Engineer: The target is a response regulator receiver protein from Cyclobacterium: MEKVKNTTVVFVDDDRVQHMINKRILEKLKLKLDVYFFHNPLEALSWLSENYVDVILLDINMPEMDGWTFLGQMKAKGIKGDVKMLTASLDPEDLEKSKMFDQISSILIKPIKEEDYLKFLTN

The starting nanobody, numbered sequentially along its chain: QLQLVESGGGLVQAGGSMRLSCAASGSIPAISDGWHRQAPGKQRELVAAIMQGKGFYDDSVKGRFTISRDNTKNTVYLQMNSLKVEDTAVYYCARRVYINGRYPSYWGQGTQVTVSS

The two are predicted to dock like this:
């Protein structure tokens, strides 16, 4: 008996342009994924409180609730998952800040490339 | 200061073509540019985006619309072909930039596109 399970990937990014870009890239890869896009971080937190996730792709710069505050809320709510921070430009201040959080596995520069997805979604 | 001004809208018959322009005034480089549209009574939707020279499209316009950018004129274009009545909307351009550790978006005021049957 073989169990087929898709990898659950959640994007938290207020920028709908990024959602469109990443949706197209992921469609080309034909991986077994369940992908969810949230432009509202409060909706994302509510969903994550009730649902399993493998990978969370989290934008650093969001209005009202930035990625760092979002991480704090995830920890307070006991939400688990591999967090990859997203940025459009690698800012030295963001790089230093990321070192202060054990739950961040990496920082990715947008747009996320096919080879990056293949690295963390297949091995 | 960044301002975006759309132009090129108007009335066109179904099956026709139209090119929208989005001229940016200001020196702030784009992270990305996008065209959104809002039909009466509907939510604004992203229809096309360009980032690092590559265009991306909503399924409803893929193959009919082309986004492009002329960096020398600081202008973003939306070429719309094979227009349908359901493409009728106010079209807005938007630019996302990096400023002081933030990624704000700037919006134009919109240009009306009306597709008649």
């Amino acid at each position: 008996m073989e169990k087929v399970k898709n990898t659950t990937v959640v994007f938290v990014d207020d920028d709908r342009v990024q959602h469109m870009i990443n949706k197209r890239i992921l469609e080309k890869l034909k991986l077994k994924l369940d992908v969810y896009f949230f432009h509202n971080p409060l909706e994302a937190l509510s969903w994550l409180s009730e649902n399993y996730v493998d990978v969370i792709l989290l934008d650093i710069n969001m209005p009202e609730m930035d990625g760092w505050t979002f991480l704090g809320q995830m920890k307070a709510k006991g939400i688990k998952g591999d967090v990859k921070m997203l940025t459009a430009s690698l800012d030295p201040e963001d790089l230093e800040k990321s070192k202060m959080f054990d739950q961040i596995s990496s920082i990715l520069i947008k747009p996320i490339k096919e080879e990056d997805y293949l690295k963390f979604l297949t091995n | 200061q960044l301002q975006l001004v759309e132009s090129g809208g108007g009335l066109v018959q179904a099956g026709g073509s139209m090119r929208l322009s989005c001229a940016a005034s200001g020196s702030i480089p784009a992270i990305s540019d996008g065209w959104h549209r809002q039909a009466p009574g509907k939510q604004r939707e992203l229809v096309a985006a360009i980032m690092q020279g590559k265009g991306f499209y909503d399924d409803s316009v893929k193959g009919r619309f082309t986004i492009s950018r002329d960096n020398t004129k600081n202008t973003v274009y939306l070429q719309m072909n094979s227009l349908k009545v359901e493409d009728t909307a106010v079209y807005y351009c938007a630019r996302r930039v990096y400023i002081n550790g933030r990624y704000p978006s700037y919006w134009g005021q919109g240009t009306q596109v009306t597709v008649s049957s």

Analyst: All structures and binding outcomes here are computed, not measured.

Engineer: Binder M51 in CDR2 rests against target I21, K110 and P111, and Y98 in CDR3 hydrogen-bonds to target D91. Would ordering M51T with Y98N give me a better binder?

Analyst: No, a predicted equivalent, so the parent sequence stays. T51 only grazes target I21, and N98 has no steady partner. The lost contacts may have contributed little.

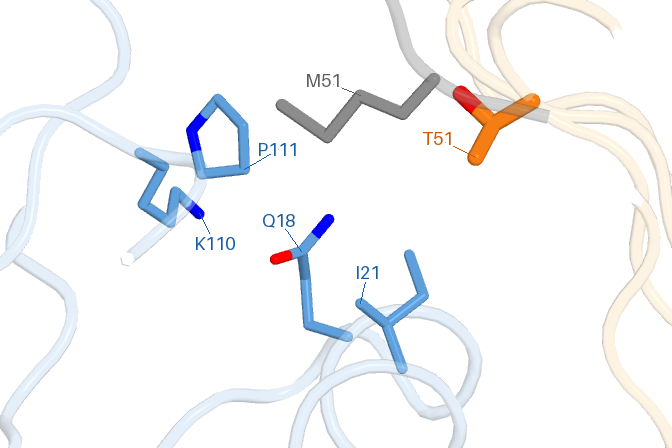
M51T beside target Q18, I21, K110 and P111, with the old side chain gray, the new one orange and target residues blue. Throughout, dashed lines are the polar contacts of just the one model drawn; a bond that most other predictions lack is treated as absent in the text.

Engineer: Binder I31 in CDR1 lies against target A88, and G101 in CDR3 brushes target N61. What would you expect from I31V with G101K?

Analyst: Much weaker predicted binding, with no reliable placement on the target. Valine shortens a hydrophobic contact and lysine may restrict a flexible loop, but either substitution could be responsible.

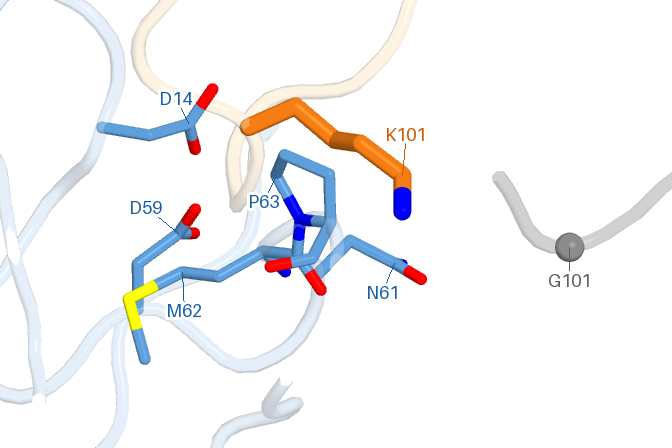
G101K overlaid on the parent pose, near target D14, D59, N61, M62 and P63.

Engineer: Binder R102 in CDR3 makes only glancing contact with target N61. Any binding benefit from R102L?

Analyst: None. It's a large predicted liability, and the binding position becomes uncertain. So faint a contact doesn't explain that, though arginine's charge may suit the acidic patch around target D14 and D15.

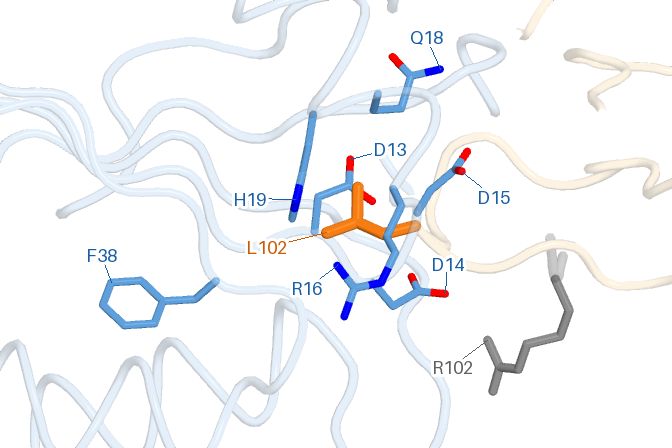
R102L overlaid on the parent pose, near target D13, D14, D15 and R16.

Engineer: The backbone of binder Y57 in CDR2 hydrogen-bonds to target R24, while G101 skims target N61. Summarise the consequence of Y57W with G101T.

Analyst: Greatly reduced predicted binding, without a dependable pose. A backbone bond needn't require tyrosine, so tryptophan's bulk or the loss of glycine's flexibility may be the trouble.

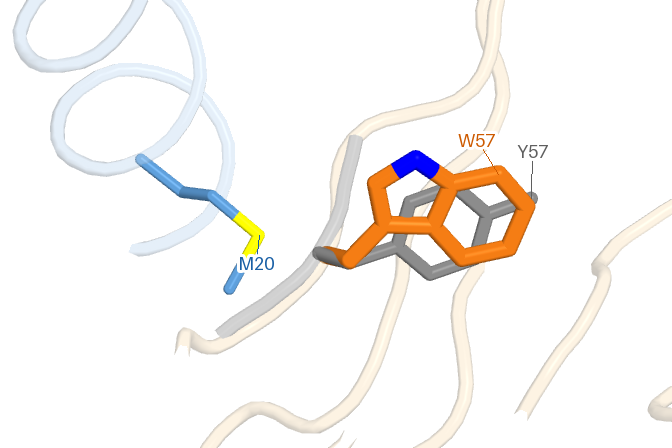
Y57W overlaid on the parent pose, beside target M20.

Engineer: Binder I31 contacts target A88, and D58 in CDR2 grazes target M20 and R24. Should I31P with D58Y go into affinity maturation?

Analyst: No; the pair is predicted to undermine binding badly, leaving the contacts unclear. Proline could distort CDR1, or removing a negative charge near target R24 could hurt.

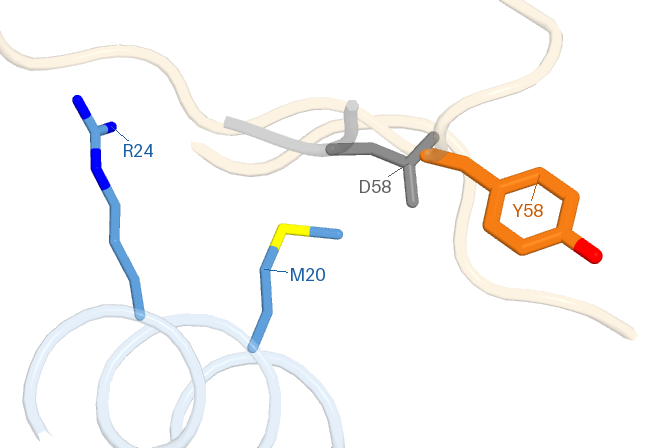
D58Y beside target M20 and R24.

Engineer: In CDR3, binder R96 forms salt bridges with target D14 and D15 and hydrogen-bonds to the N61 backbone. Binder Y103 lies against target N61 and A88, hydrogen-bonding to T87 and the S89 backbone. Would R96H with Y103L give me a better binder?

Analyst: No, a far worse one in the predictions, with no convincing placement. Histidine is shorter and mostly neutral, and leucine has no hydroxyl, so together they probably dismantle this polar network.

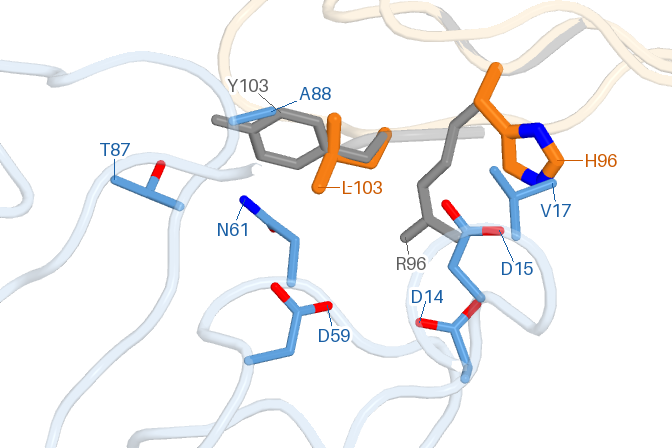
Y103L and R96H overlaid on the parent pose, near target D14, D15, N61, T87 and A88.

Engineer: Binder S32 in CDR1 lightly touches target D15 and V17. What would you expect S32R to do to binding?

Analyst: Probably weaken it. The modelled pose is too uncertain to show a salt bridge with target D15, and arginine may be too long for this spot.

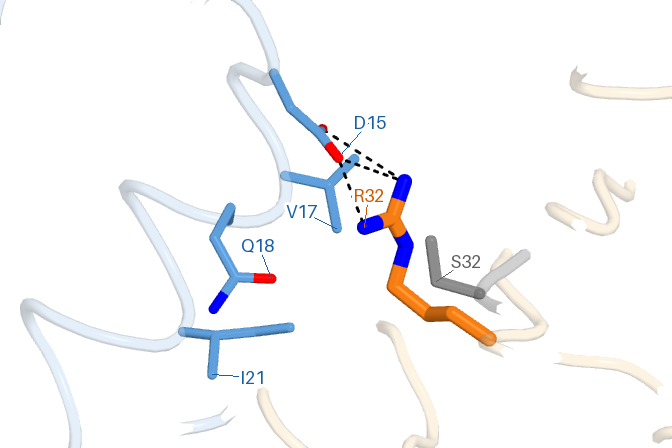
S32R beside target D15, V17, Q18 and I21.

Engineer: Binder A49 in CDR2 sits against target V17. Any benefit from A49L?

Analyst: None. It's a severe predicted liability, and no clear binding arrangement emerges. Leucine is hydrophobic like its partner, so the likely problem is a space that only fits something small.

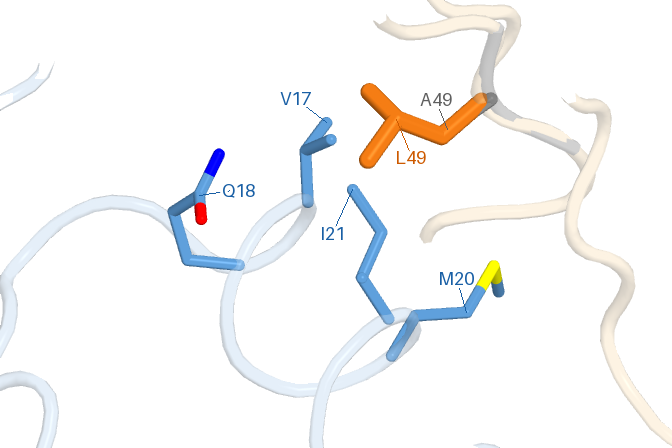
A49L overlaid on the parent pose, near target V17, Q18, M20 and I21.

Engineer: Binder F56 in CDR2 covers target M20, I21 and R24, and Y98 bonds to target D91. Summarise the effect of F56N with Y98A.

Analyst: Sharply reduced predicted binding, with no trustworthy pose. Y98 was replaced earlier without net harm, so I suspect polar asparagine suits the hydrophobic helix face poorly, though this step doesn't isolate it.

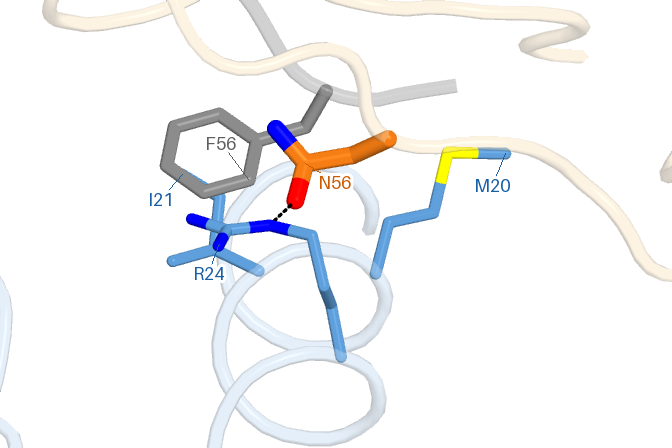
F56N beside target M20, I21 and R24.

Engineer: Should F56V with Y103G go into maturation? They replace the binder's rings on target M20, I21 and R24, and on target N61 and A88.

Analyst: No; they seem to undermine predicted binding heavily, and the placement is unresolved. Losing both rings probably strips packing from separate patches, in unknown proportions.

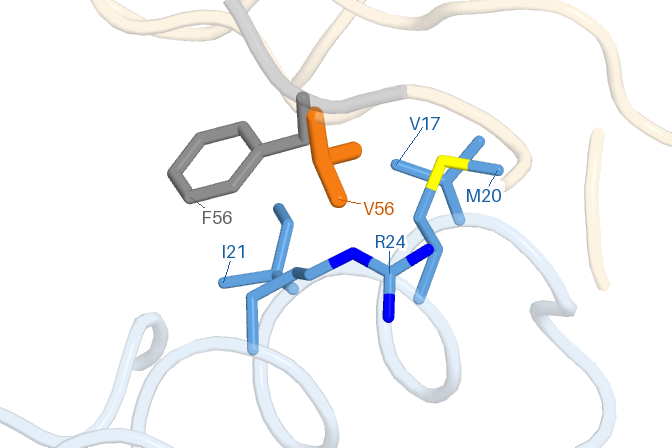
F56V overlaid on the parent pose, near target V17, M20, I21 and R24.

Engineer: Back to binder M51, against target I21, K110 and P111. Would ordering M51Y give me a better binder?

Analyst: Yes, a far better predicted binder, which becomes the parent sequence. Y51 rests on target I21 and P111, binder S32 now settles against target V17, and binder K54 is no longer near the like-charged target K28. The broad, rigid ring may seat the nanobody better than flexible methionine does.

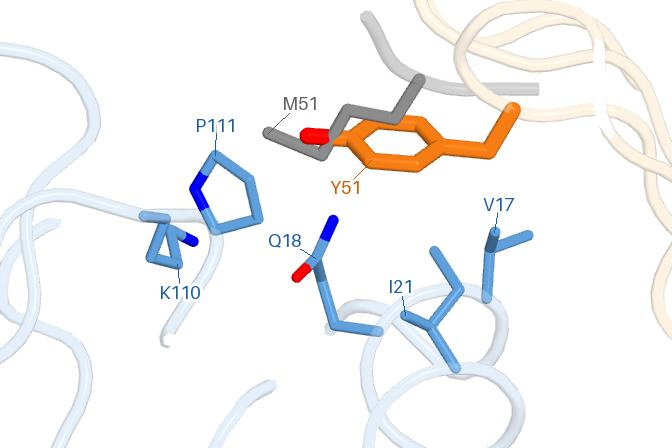
M51Y beside target V17, Q18, I21, K110 and P111.

Engineer: Binder F56 still meets target M20, I21 and R24, while S105 in CDR3 has no steady partner. What would you expect from F56Y with S105D?

Analyst: Stronger predicted binding, so both join M51Y in the parent sequence. Y56 keeps a ring on target M20 and I21, while D105 lies near target D14, normally an unfavorable pairing. These contacts don't explain the gain, and neither substitution can take sole credit.

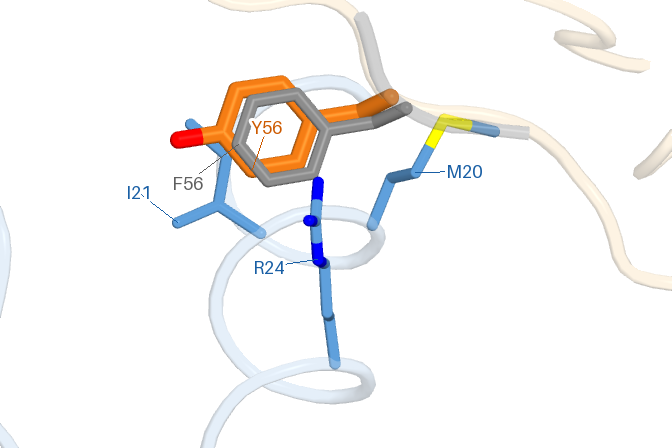
F56Y beside target M20, I21 and R24.

Engineer: Binder G55 in CDR2 has no lasting contact with the target. Any benefit from G55E?

Analyst: No predicted benefit, no harm, and it isn't carried forward. Glutamate finds no partner either, which probably explains the tolerance.

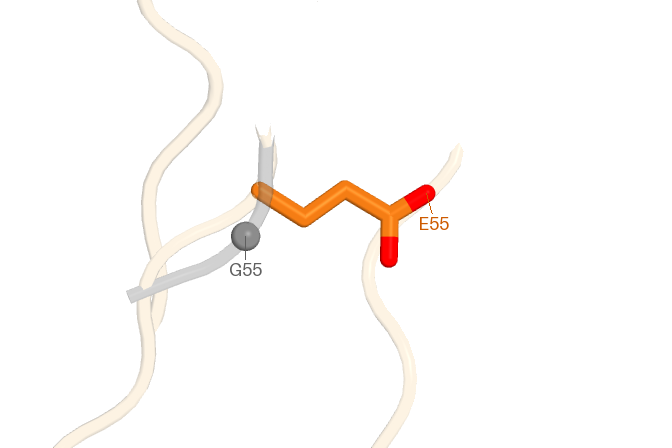
G55E, with no target residue close enough to draw.

Engineer: Binder Y56 lies across target M20 and I21. Summarise the consequence of Y56A.

Analyst: Greatly reduced predicted binding. Alanine still touches target M20, I21 and R24, and like-charge pairings at target D14 and E27 disappear, so the contacts alone don't explain it. A methyl group probably buries much less hydrophobic surface than a ring.

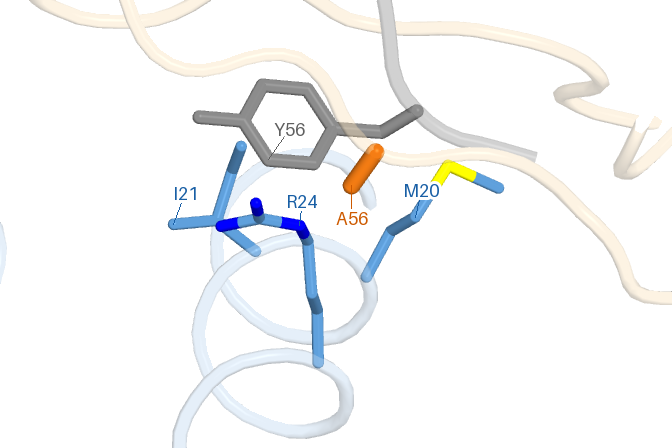
Y56A beside target M20, I21 and R24.

Engineer: Binder A49 meets target V17, and Y57 now just brushes target M20. Should A49Y with Y57L go into maturation?

Analyst: No; predicted binding falls steeply, with no credible pose. Crowding at position 49 would agree with A49L, although Y57L may contribute.

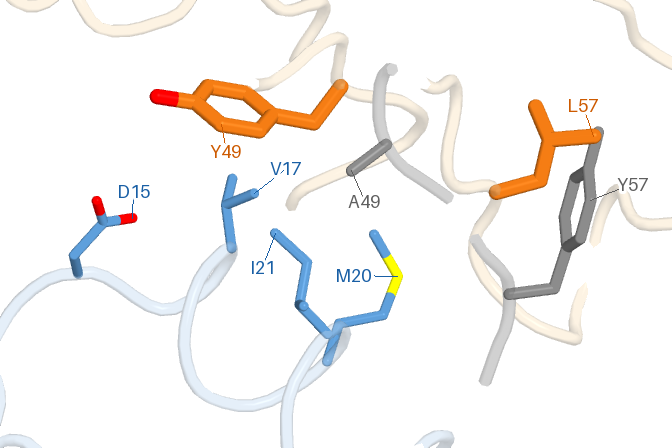
A49Y and Y57L near target D15, V17, M20 and I21.

Engineer: Binder Y51 rests on target I21 and P111, and Y57 skims target M20. Would Y51T with Y57I give me a better binder?

Analyst: No, it is predicted to be far worse, and can't be placed reliably. Threonine probably surrenders what tyrosine gained over methionine, and Y57I may add to the cost.

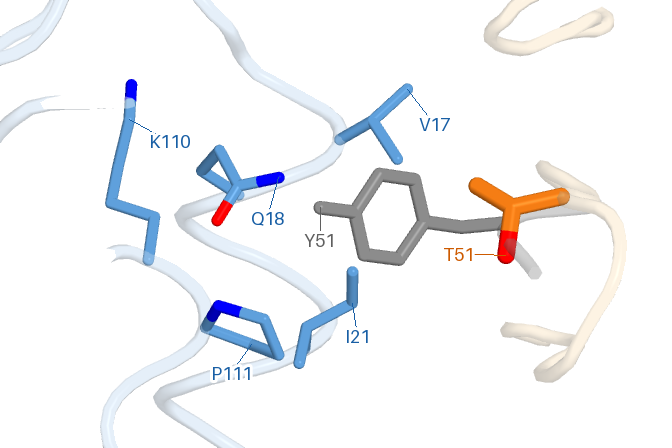
Y51T overlaid on the parent pose, near target V17, Q18, I21, K110 and P111.

Engineer: Binder Y51 contacts target I21 and P111, while its neighbor Q52 grazes that same proline. What would you expect Y51R with Q52D to do?

Analyst: Probably nothing to predicted binding, so the parent sequence stays. R51 lies along target V17 and I21, forms a salt bridge with target D15 and hydrogen-bonds to target Q18. D52 has no steady partner, and binder Y103 loses its packing against target N61. The new polar bonds may offset what is lost.

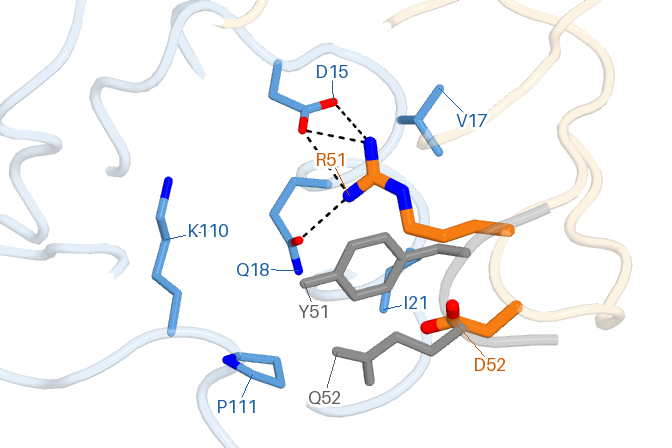
Y51R and Q52D near target D15, V17, Q18, I21, K110 and P111.

Engineer: Binder S32 sits against target V17, and Y51 against target I21 and P111. Any benefit from S32V with Y51T?

Analyst: None. The pair is a major predicted liability, with no settled pose. Threonine probably lacks the reach of tyrosine or arginine, and branched valine may crowd position 32.

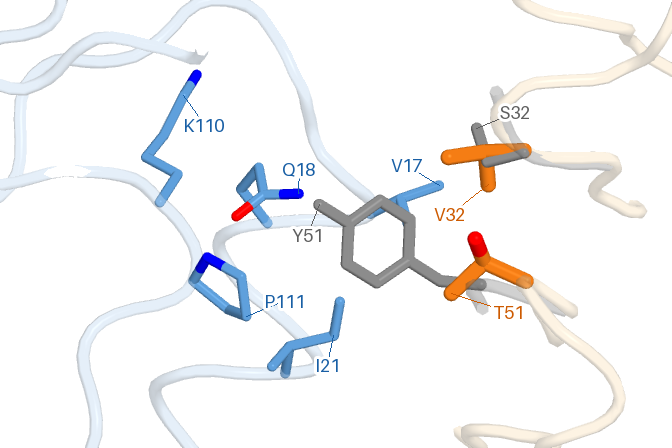
Y51T and S32V overlaid on the parent pose, near target V17, Q18, I21, K110 and P111.

Engineer: Which variant ranks best overall?

Analyst: The one carrying M51Y, F56Y and S105D, which has a confidently modelled interface and is predicted to bind far better than the start: QLQLVESGGGLVQAGGSMRLSCAASGSIPAISDGWHRQAPGKQRELVAAIYQGKGYYDDSVKGRFTISRDNTKNTVYLQMNSLKVEDTAVYYCARRVYINGRYPDYWGQGTQVTVSS

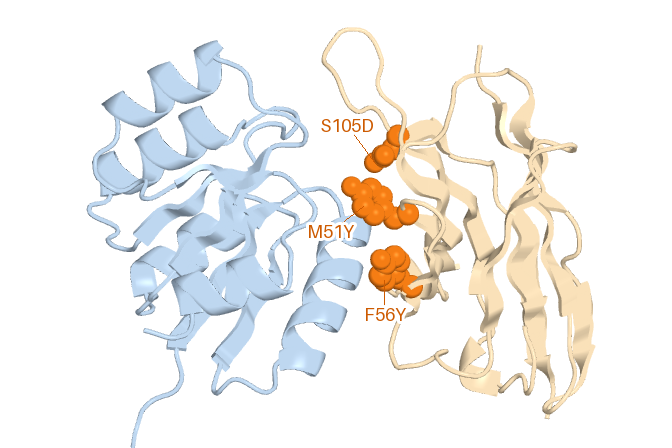
The whole final complex, target pale blue and binder pale orange, with side chains that differ from the start as orange spheres.

Engineer: What does this target want from a binder?

Analyst: The predictions favor covering the target's hydrophobic helix face at V17, M20 and I21. On the binder, that means an aromatic ring at 56 and tyrosine at 51, where arginine does about as well when paired with Q52D. Small A49 and S32 fit against target V17, alongside framework L46.

In CDR3, they favor keeping positive R96 against target D14 and D15, and aromatic Y103 against target N61 and A88, though both were changed only in pairs. Binder R102 also appears to matter despite its slight contact.

They argue against bulk at binder positions 32 and 49 and short side chains at 51 and 56. Changes at binder I31, Y57, D58 and G101 deserve caution too, since every pair involving them is predicted to bind far worse.